A nanobody against an aminoglycoside phosphotransferase domain-containing protein

A leucine on one strand of the target offers a binder both a hydrophobic side chain and a backbone open to hydrogen bonding. The target is an aminoglycoside phosphotransferase domain-containing protein from Actinomycetes, and the binder is a 123-residue nanobody.

Target sequence: MNLAELARVLELIGIAPQVLALGGHADYSWCVEQAADGSWEVYWLERGNKNSLVRLNTETDACHQLLGRLAYSQLLAGAIRPASAPTS

Starting nanobody: DVQLVESGGGLVQPGGSLRLSCAASGFTIDDYLMGWFRQAPGKEREFIGAISKFSDDTFYAVSVKGRFTISRDNSKNTLYLQMNSLRPEDTAVYYCAATKRILTSKAEAYDYWGQGTLVTVSS

This is the structural model for those sequences.
């Protein structure tokens, strides 16, 4: 999974683009970017402070980290529901 | 020399539709995240939506989702904004913009900007 695929998947689960900064950073956003040392950072930026910062070795791991975090949040909020079996 | 030129703005009645164009020169739009912003008098620029540089995936602000559609024509190097069900609060100067970022809604992250086209929604 790369950042472009992450953007698409987050849209599908109802995450507003206004809270995302993929391939960089922006205030009041979930950020995923590669640091100068090559590590990947995932964090919520608020007033210059990195909150819930996680560092990972690969773009794929960073993408999975944010997806897992936000998908779980959407499940708890009821924005994602269990799949229903078709009735016929 | 990089240039973005918006066109298609004008006066439209509430409930009407309008299509904006953004012609790009000096770069290829499929290499960029292409976005639309608007600015109403006395307000900050507002993110409308964007289209991915790697696919036709589109992203919209909550205020316009379901009413506005972003598309592009790579053969004409042109970005479009289809606006339907227009409301008086959609009155603004509309800007197209480009960034190398994968996804961002923040105007300060966009590197190239057009001069804007005015859309007025009034009865």
């Amino acid at each position: 999974m790369n950042l472009a695929e992450l953007a698409r998947v987050l849209e599908l689960i109802g995450i507003a683009p206004q809270v995302l900064a993929l391939g960089g950073h922006a205030d009041y956003s979930w950020c995923v970017e590669q640091a100068a040392d090559g590590s990947w950072e995932v964090y919520w930026l608020e007033r210059g402070n990195k909150n819930s910062l996680v560092r990972l070795n690969t773009e794929t791991d960073a993408c999975h980290q944010l997806l897992g975090r936000l998908a779980y949040s959407q499940l708890l909020a009821g924005a994602i529901r269990p799949a229903s079996a078709p009735t016929s | 020399d990089v240039q973005l030129v918006e066109s298609g703005g004008g006066l439209v009645q509430p409930g009407g539709s309008l299509r904006l164009s953004c012609a790009a020169s000096g770069f290829t739009i499929d290499d960029y995240l292409m976005g639309w912003f608007r600015q109403a008098p006395g307000k900050e620029r507002e993110f409308i939506g964007a289209i991915s540089k790697f696919s036709d995936d589109t992203f919209y602000a909550v205020s316009v989702k379901g009413r506005f559609t972003i598309s592009r024509d790579n053969s004409k190097n042109t970005l479009y904004l289809q606006m339907n069900s227009l409301r008086p609060e959609d009155t603004a100067v509309y800007y197209c913009a480009a960034t190398k970022r994968i996804l961002t809604s923040k105007a300060e992250a966009y590197d190239y900007w057009g001069q804007g086209t005015l859309v007025t929604v009034s009865s």

Numbering runs sequentially along each chain rather than by an antibody scheme. Every structure and outcome here is a computed view of the interface, not a laboratory measurement.

That leucine is target L22, and the nanobody's CDR3 loop pairs with its backbone. Nearby, a target helix carries L3, A4, A7, R8 and E11, while loops carry P17, Q18 and G23 through D27. All mutations are in the nanobody, and each mutant is compared with the working design, the best so far.

Does L103→Y hurt predicted binding? In CDR3, L103 rests against target A7, P17, L20 and L22 and shares a backbone hydrogen bond with L22.

Result: Yes, it hurts predicted binding greatly. The mutant has no reliable placement on the target. A bulky, polar-tipped ring probably suits this hydrophobic patch less well than leucine.

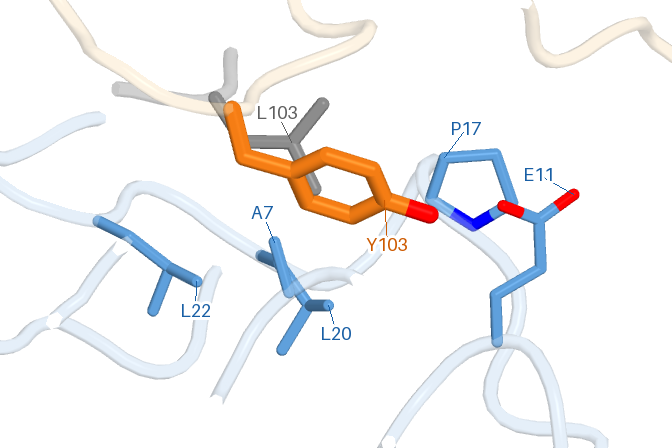
L103→Y is shown with the old side chain gray, the new one orange, and target A7, E11, P17, L20 and L22 blue. Only one of the repeated predictions is pictured each time, with dashes for its possible hydrogen bonds; the text goes by what most predictions agree on, which may be fewer bonds.

Is the nanobody predicted to bind worse after T104→S + S105→I? In CDR3, T104 grazes target L20, and S105 lies against target Q18.

Result: Yes, it is predicted to bind far worse. Its position on the target is uncertain. Isoleucine may crowd the Q18 loop, but the two mutations are not separated.

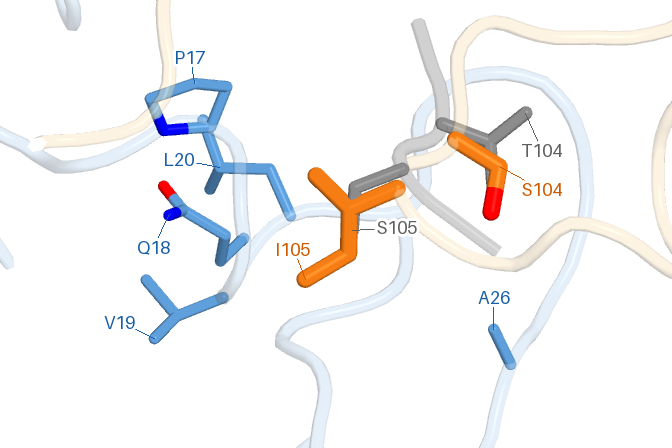
T104→S + S105→I is overlaid on the working design's pose near target P17, Q18 and L20.

Is S55→G + I102→V + L103→Y a poorer predicted binder than the working design? S55 in CDR2 makes no lasting contact, I102 in CDR3 touches target L3 and L22, and L103 occupies the hydrophobic patch.

Result: Yes, a far poorer predicted binder. No dependable complex forms in the model. The tyrosine alone could explain that, so little is learned about the other mutations.

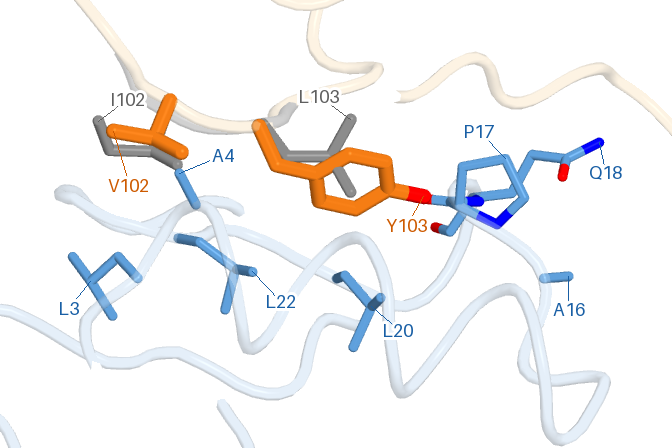
I102→V + L103→Y is overlaid on the working design's pose near target L3, P17, L20 and L22.

What is the expected effect of S52→L + I102→V? S52 in CDR2 has no steady partner, while I102 touches target L3 and L22 and bonds to the L22 backbone.

Result: It is expected to enhance binding, and both mutations join the working design. L52 reaches target A4, and V102 keeps isoleucine's contacts. Framework F47 picks up target Q18, though L103 slips away from target A7 and L20. Added hydrophobic contact with the helix may help, but neither mutation is tested alone.

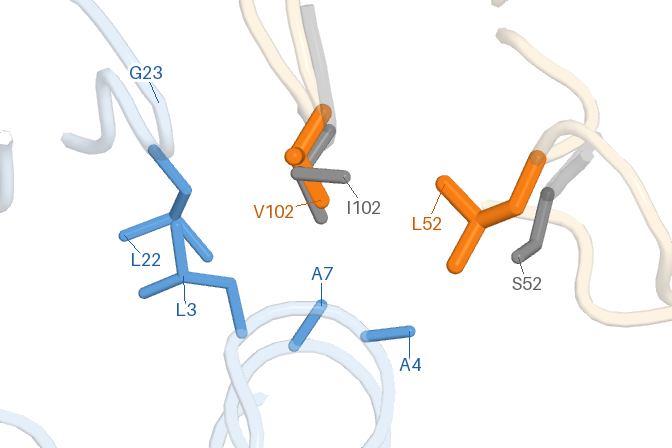
S52→L + I102→V appears beside target L3, A4, A7 and L22.

Does D57→L + L103→Y hurt modelled binding? D57 in CDR2 forms a salt bridge with target R8, and L103 sits against target L22.

Result: Yes, modelled binding suffers badly. The nanobody cannot be placed with confidence. Leucine cannot form the salt bridge, which may add to the cost of the tyrosine.

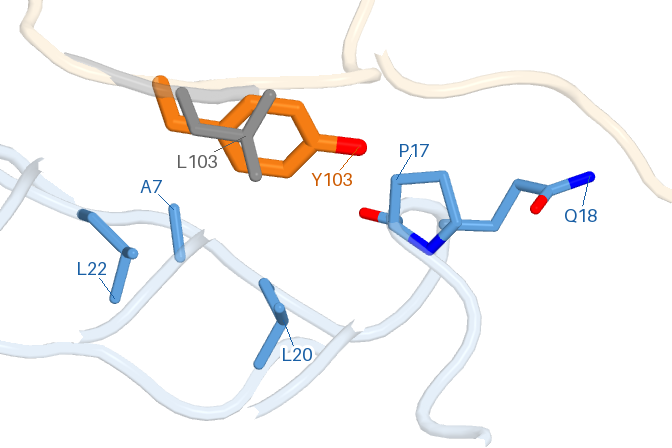
L103→Y is overlaid on the working design's pose near target A7, P17, L20 and L22.

With L52 and V102 in place, is predicted binding worse after L103→Y alone? L103 meets target L22 through both side chain and backbone.

Result: Yes, predicted binding is far worse. Again no trustworthy arrangement emerges, suggesting that the accepted mutations do not make tyrosine welcome.

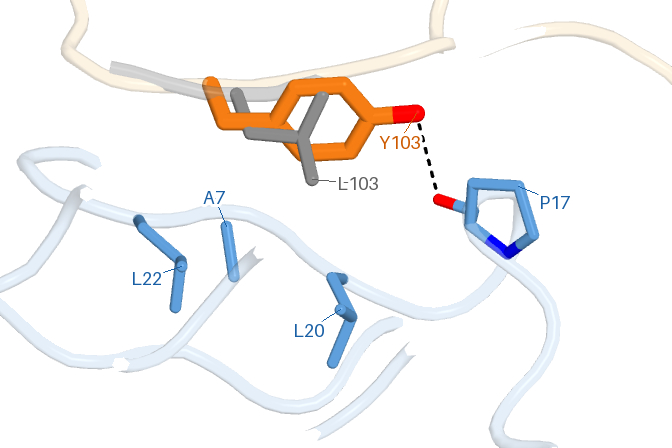
L103→Y is drawn among target A7, P17, L20 and L22.

Is R101→L + S105→T + K106→Q a poorer binder in the model? In CDR3, R101 touches target G24 and hydrogen-bonds to the H25 backbone. S105 and K106 both bond to the backbone of target Q18, and they touch Q18 and A26 respectively.

Result: No, it is a better predicted binder, and all three mutations carry forward. L101 spreads over target A21, G23 and G24, T105 meets target P17 and Q18, and Q106 stays on target A26. Leucine plausibly suits the flat surface left by alanine and glycine, though this mutant cannot assign the credit.

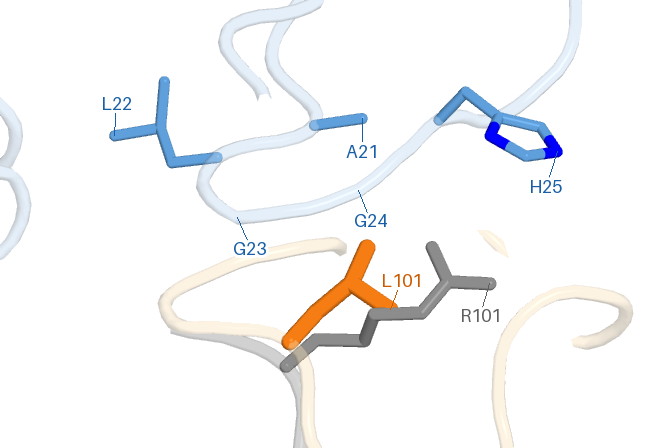
R101→L is shown along target A21, L22, G23, G24 and H25.

What should L101→A + L103→Y do to binding? L101 covers target A21, G23 and G24, and L103 contacts target L22.

Result: It is expected to diminish binding sharply. A101 only brushes the target. Y103 keeps the backbone bond and touches target A7, P17, L20 and L22, but nanobody F59 loses target A7 and E11. Alanine is probably too short, and the ring may fit at its neighbour's expense.

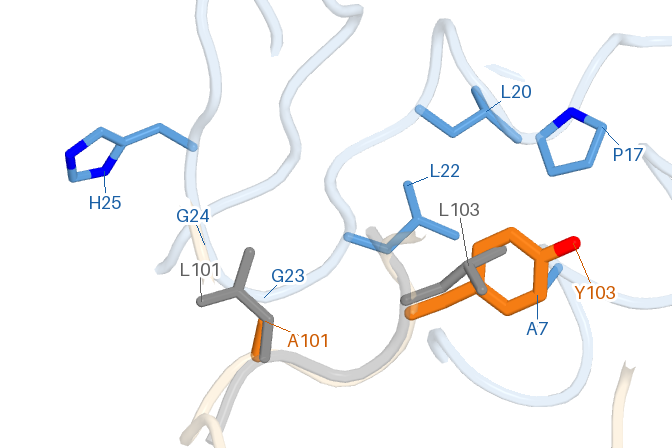
L101→A + L103→Y appears with target A7, P17, L22, G23 and G24.

Does D57→K + L103→Y weaken predicted binding? D57 pairs with the positive charge of target R8, while L103 lies on target L22.

Result: Yes, predicted binding weakens greatly. The model settles on no clear placement. Lysine would probably repel R8, although the tyrosine could account for the loss by itself.

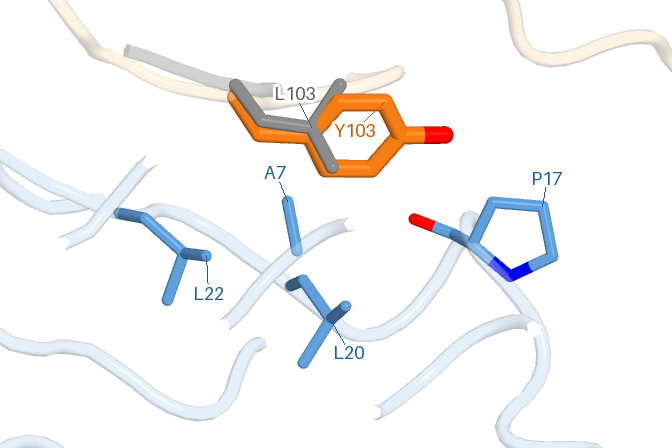
L103→Y is shown next to target A7, P17, L20 and L22.

Is the nanobody expected to bind worse after L101→R? This restores the starting residue where leucine covers target A21, G23 and G24.

Result: Yes, it is expected to bind far worse. The complex becomes uncertain. This single mutation shows that L101 matters in the working design, probably because a compact hydrophobic group covers that surface better than a long, charged one.

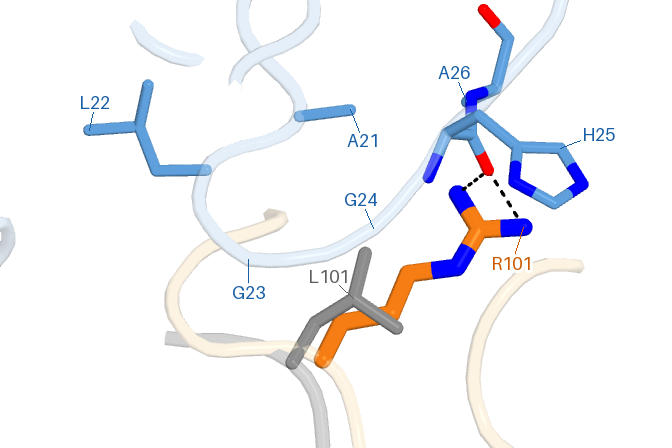
L101→R is drawn beside the target stretch from A21 to A26.

Is L52→I + L103→T a poorer predicted binder? L52 leans on target A4, and L103 on target L22.

Result: Yes, a much poorer one in the prediction. No reliable contacts can be read. Both replacements branch close to the backbone, and threonine is also shorter and more polar, so either could spoil the fit.

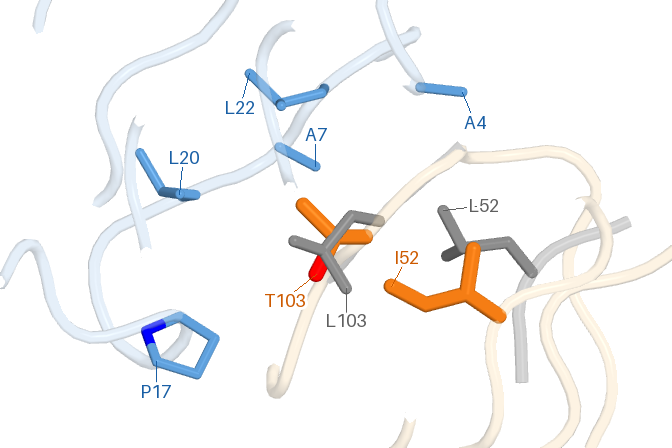
L52→I + L103→T appears near target A4, A7, P17 and L22.

How is D57→E + L101→T expected to affect binding? D57 holds the salt bridge to target R8, and L101 spans target A21, G23 and G24.

Result: It is expected to diminish binding greatly. E57 still touches R8 but loses the salt bridge and approaches the negative charge of target E11. T101 retains only target G23. Charge repulsion and reduced coverage may both contribute.

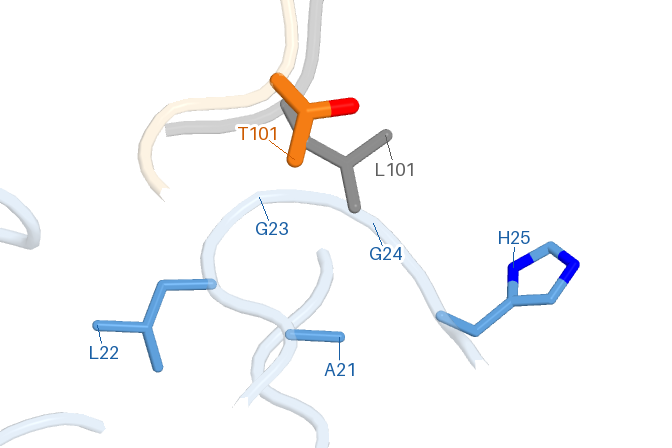
L101→T is shown against target A21, L22, G23, G24 and H25.

Does L103→Y + T104→S hurt computed binding? L103 contacts target L22, and T104 skims target L20, A21 and A26.

Result: Yes, it hurts computed binding. Y103 touches target A7, P17, L20 and L22 with its backbone bond intact, S104 makes only light contact, and T105 trades contact with target Q18 for a bond to the P17 backbone. These contacts do not clearly explain the decline.

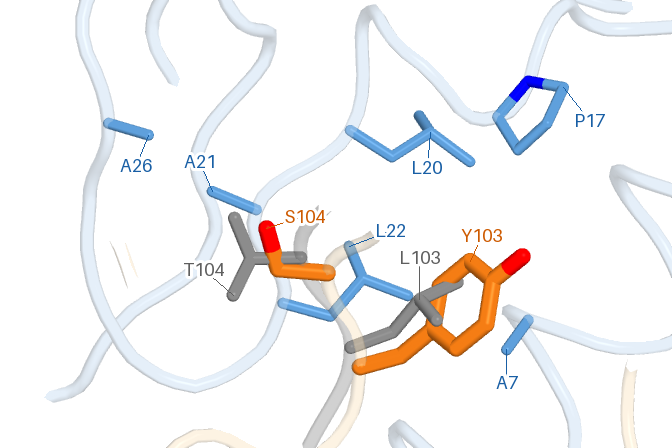
L103→Y + T104→S is drawn with target A7, P17, L20, A21 and L22.

Is predicted binding worse after Q106→K? This brings back the starting lysine where glutamine rests on target A26.

Result: No, it is predicted to bind better, and K106 enters the working design. Lysine keeps the A26 contact and hydrogen-bonds to target S29 and the backbones of Q18, D27 and Y28. Its charged tip probably suits this cluster of oxygen atoms better than a neutral amide.

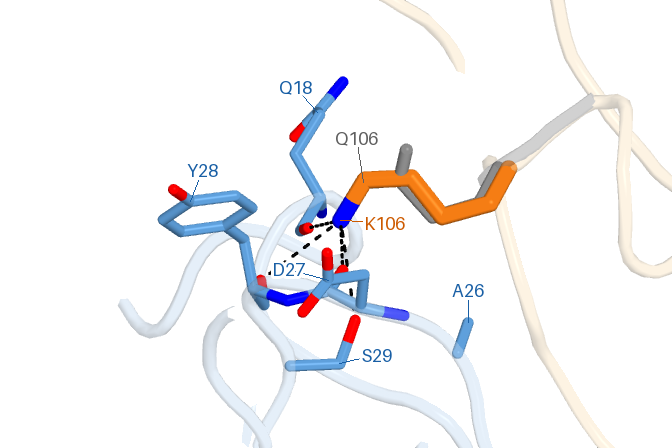
Q106→K appears among target Q18, A26, D27, Y28 and S29.

Is D57→Y + V102→Y + K106→L a poorer modelled binder? D57 pairs with target R8, V102 nestles against target L3, A4 and L22, and K106 donates hydrogen bonds around target D27.

Result: Yes, a far poorer modelled binder. It has no convincing placement. The new side chains can supply neither the salt bridge nor lysine's bonds, and Y102 may be too large, but their shares of the loss are unknown.

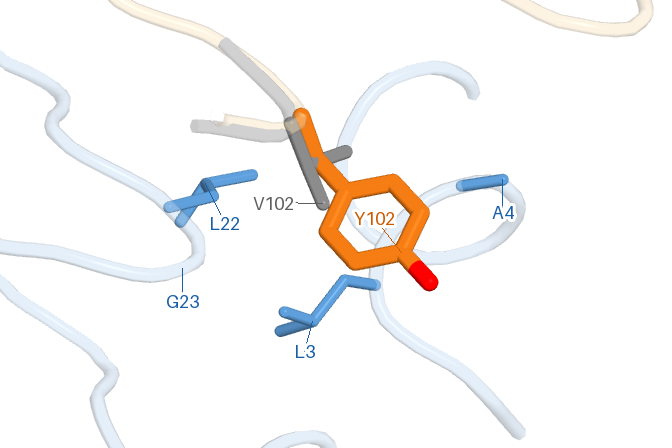
V102→Y is shown near target L3, A4, L22 and G23.

What effect is expected from T105→G? T105 presses against target P17 and Q18.

Result: It is expected to enhance binding, and G105 is kept. Its backbone hydrogen-bonds to that of target P17, and framework F47 regains target P17 and Q18, although a few contacts elsewhere are lost. Removing the side chain may let the two loops settle closer together.

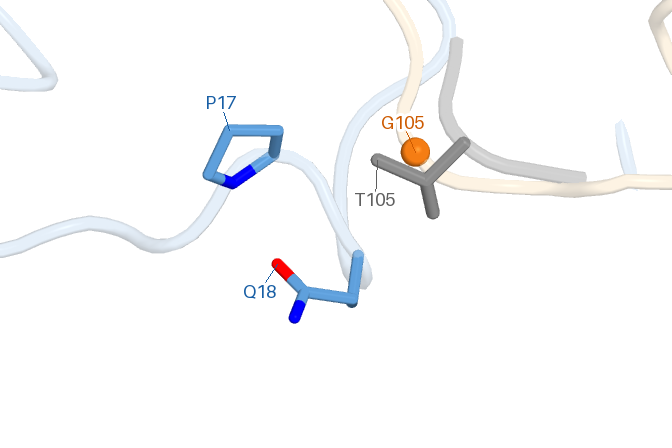
T105→G is drawn beside target P17 and Q18.

Does T104→M + K106→S + E108→R hurt predicted binding? T104 now bonds to the backbone of target L20. K106 and E108, also in CDR3, both touch target A26 and bond to the D27 backbone.

Result: Yes, predicted binding falls steeply. The model finds no dependable arrangement. Methionine lacks a hydroxyl, serine lacks lysine's reach, and arginine reverses a charge, so any of them could disrupt these bonds.

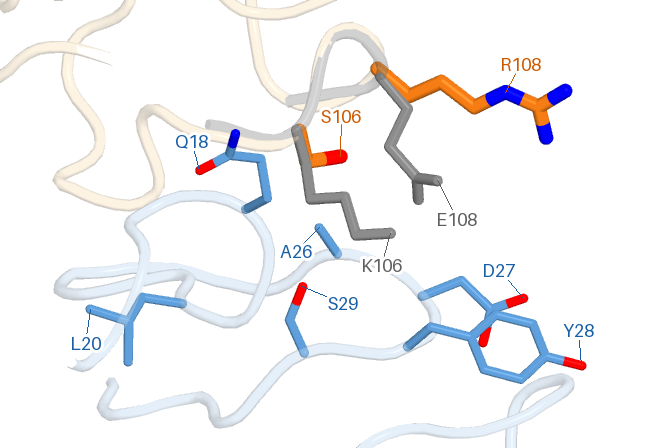
K106→S + E108→R is overlaid on the working design's pose near target A26, D27, Y28 and S29.

The best design overall is the starting nanobody with S52→L + R101→L + I102→V + S105→G. It is predicted to bind far better than the start, and its interface is modelled with confidence.

Final nanobody: DVQLVESGGGLVQPGGSLRLSCAASGFTIDDYLMGWFRQAPGKEREFIGAILKFSDDTFYAVSVKGRFTISRDNSKNTLYLQMNSLRPEDTAVYYCAATKLVLTGKAEAYDYWGQGTLVTVSS

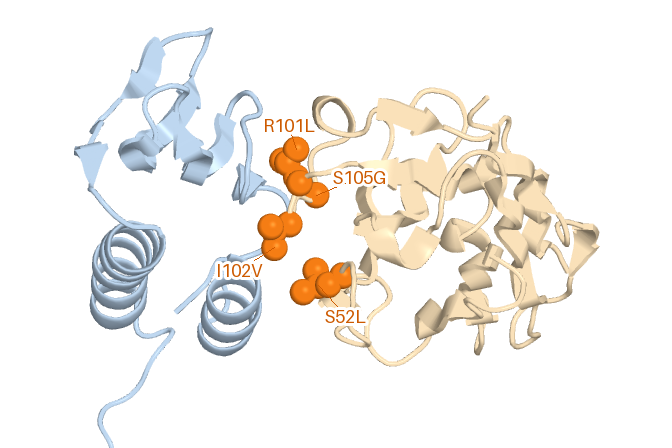
The whole final complex shows the target in pale blue, the nanobody in pale orange, and the side chains that differ from the start as orange spheres.

The predictions favor a CDR3 that pairs its backbone with target L22 at positions 102 and 103 and carries medium-sized hydrophobic side chains. Leucine at 101 covers target A21, G23 and G24, valine at 102 meets target L3, A4 and L22, and leucine at 103 touches target A7 and P17. They also favor glycine at 105 beside target P17, and lysine at 106 reaching the backbone of target D27.

The favored design surrounds this core with L52 and F59 on the target helix, F47 on the P17 loop, and hydrogen bonds from T104 and E108. Nanobody D57 and K65 form salt bridges with target R8 and E11 respectively. None of these positions is tested alone.

The predictions most clearly disfavor tyrosine at 103 and arginine at 101, and they place glutamine at 106 and threonine at 105 below the final choices. On the weaker evidence of combined mutations, they also argue against replacing D57, shortening 101 or 103, and putting a bulky side chain at 105 or an aromatic ring at 102.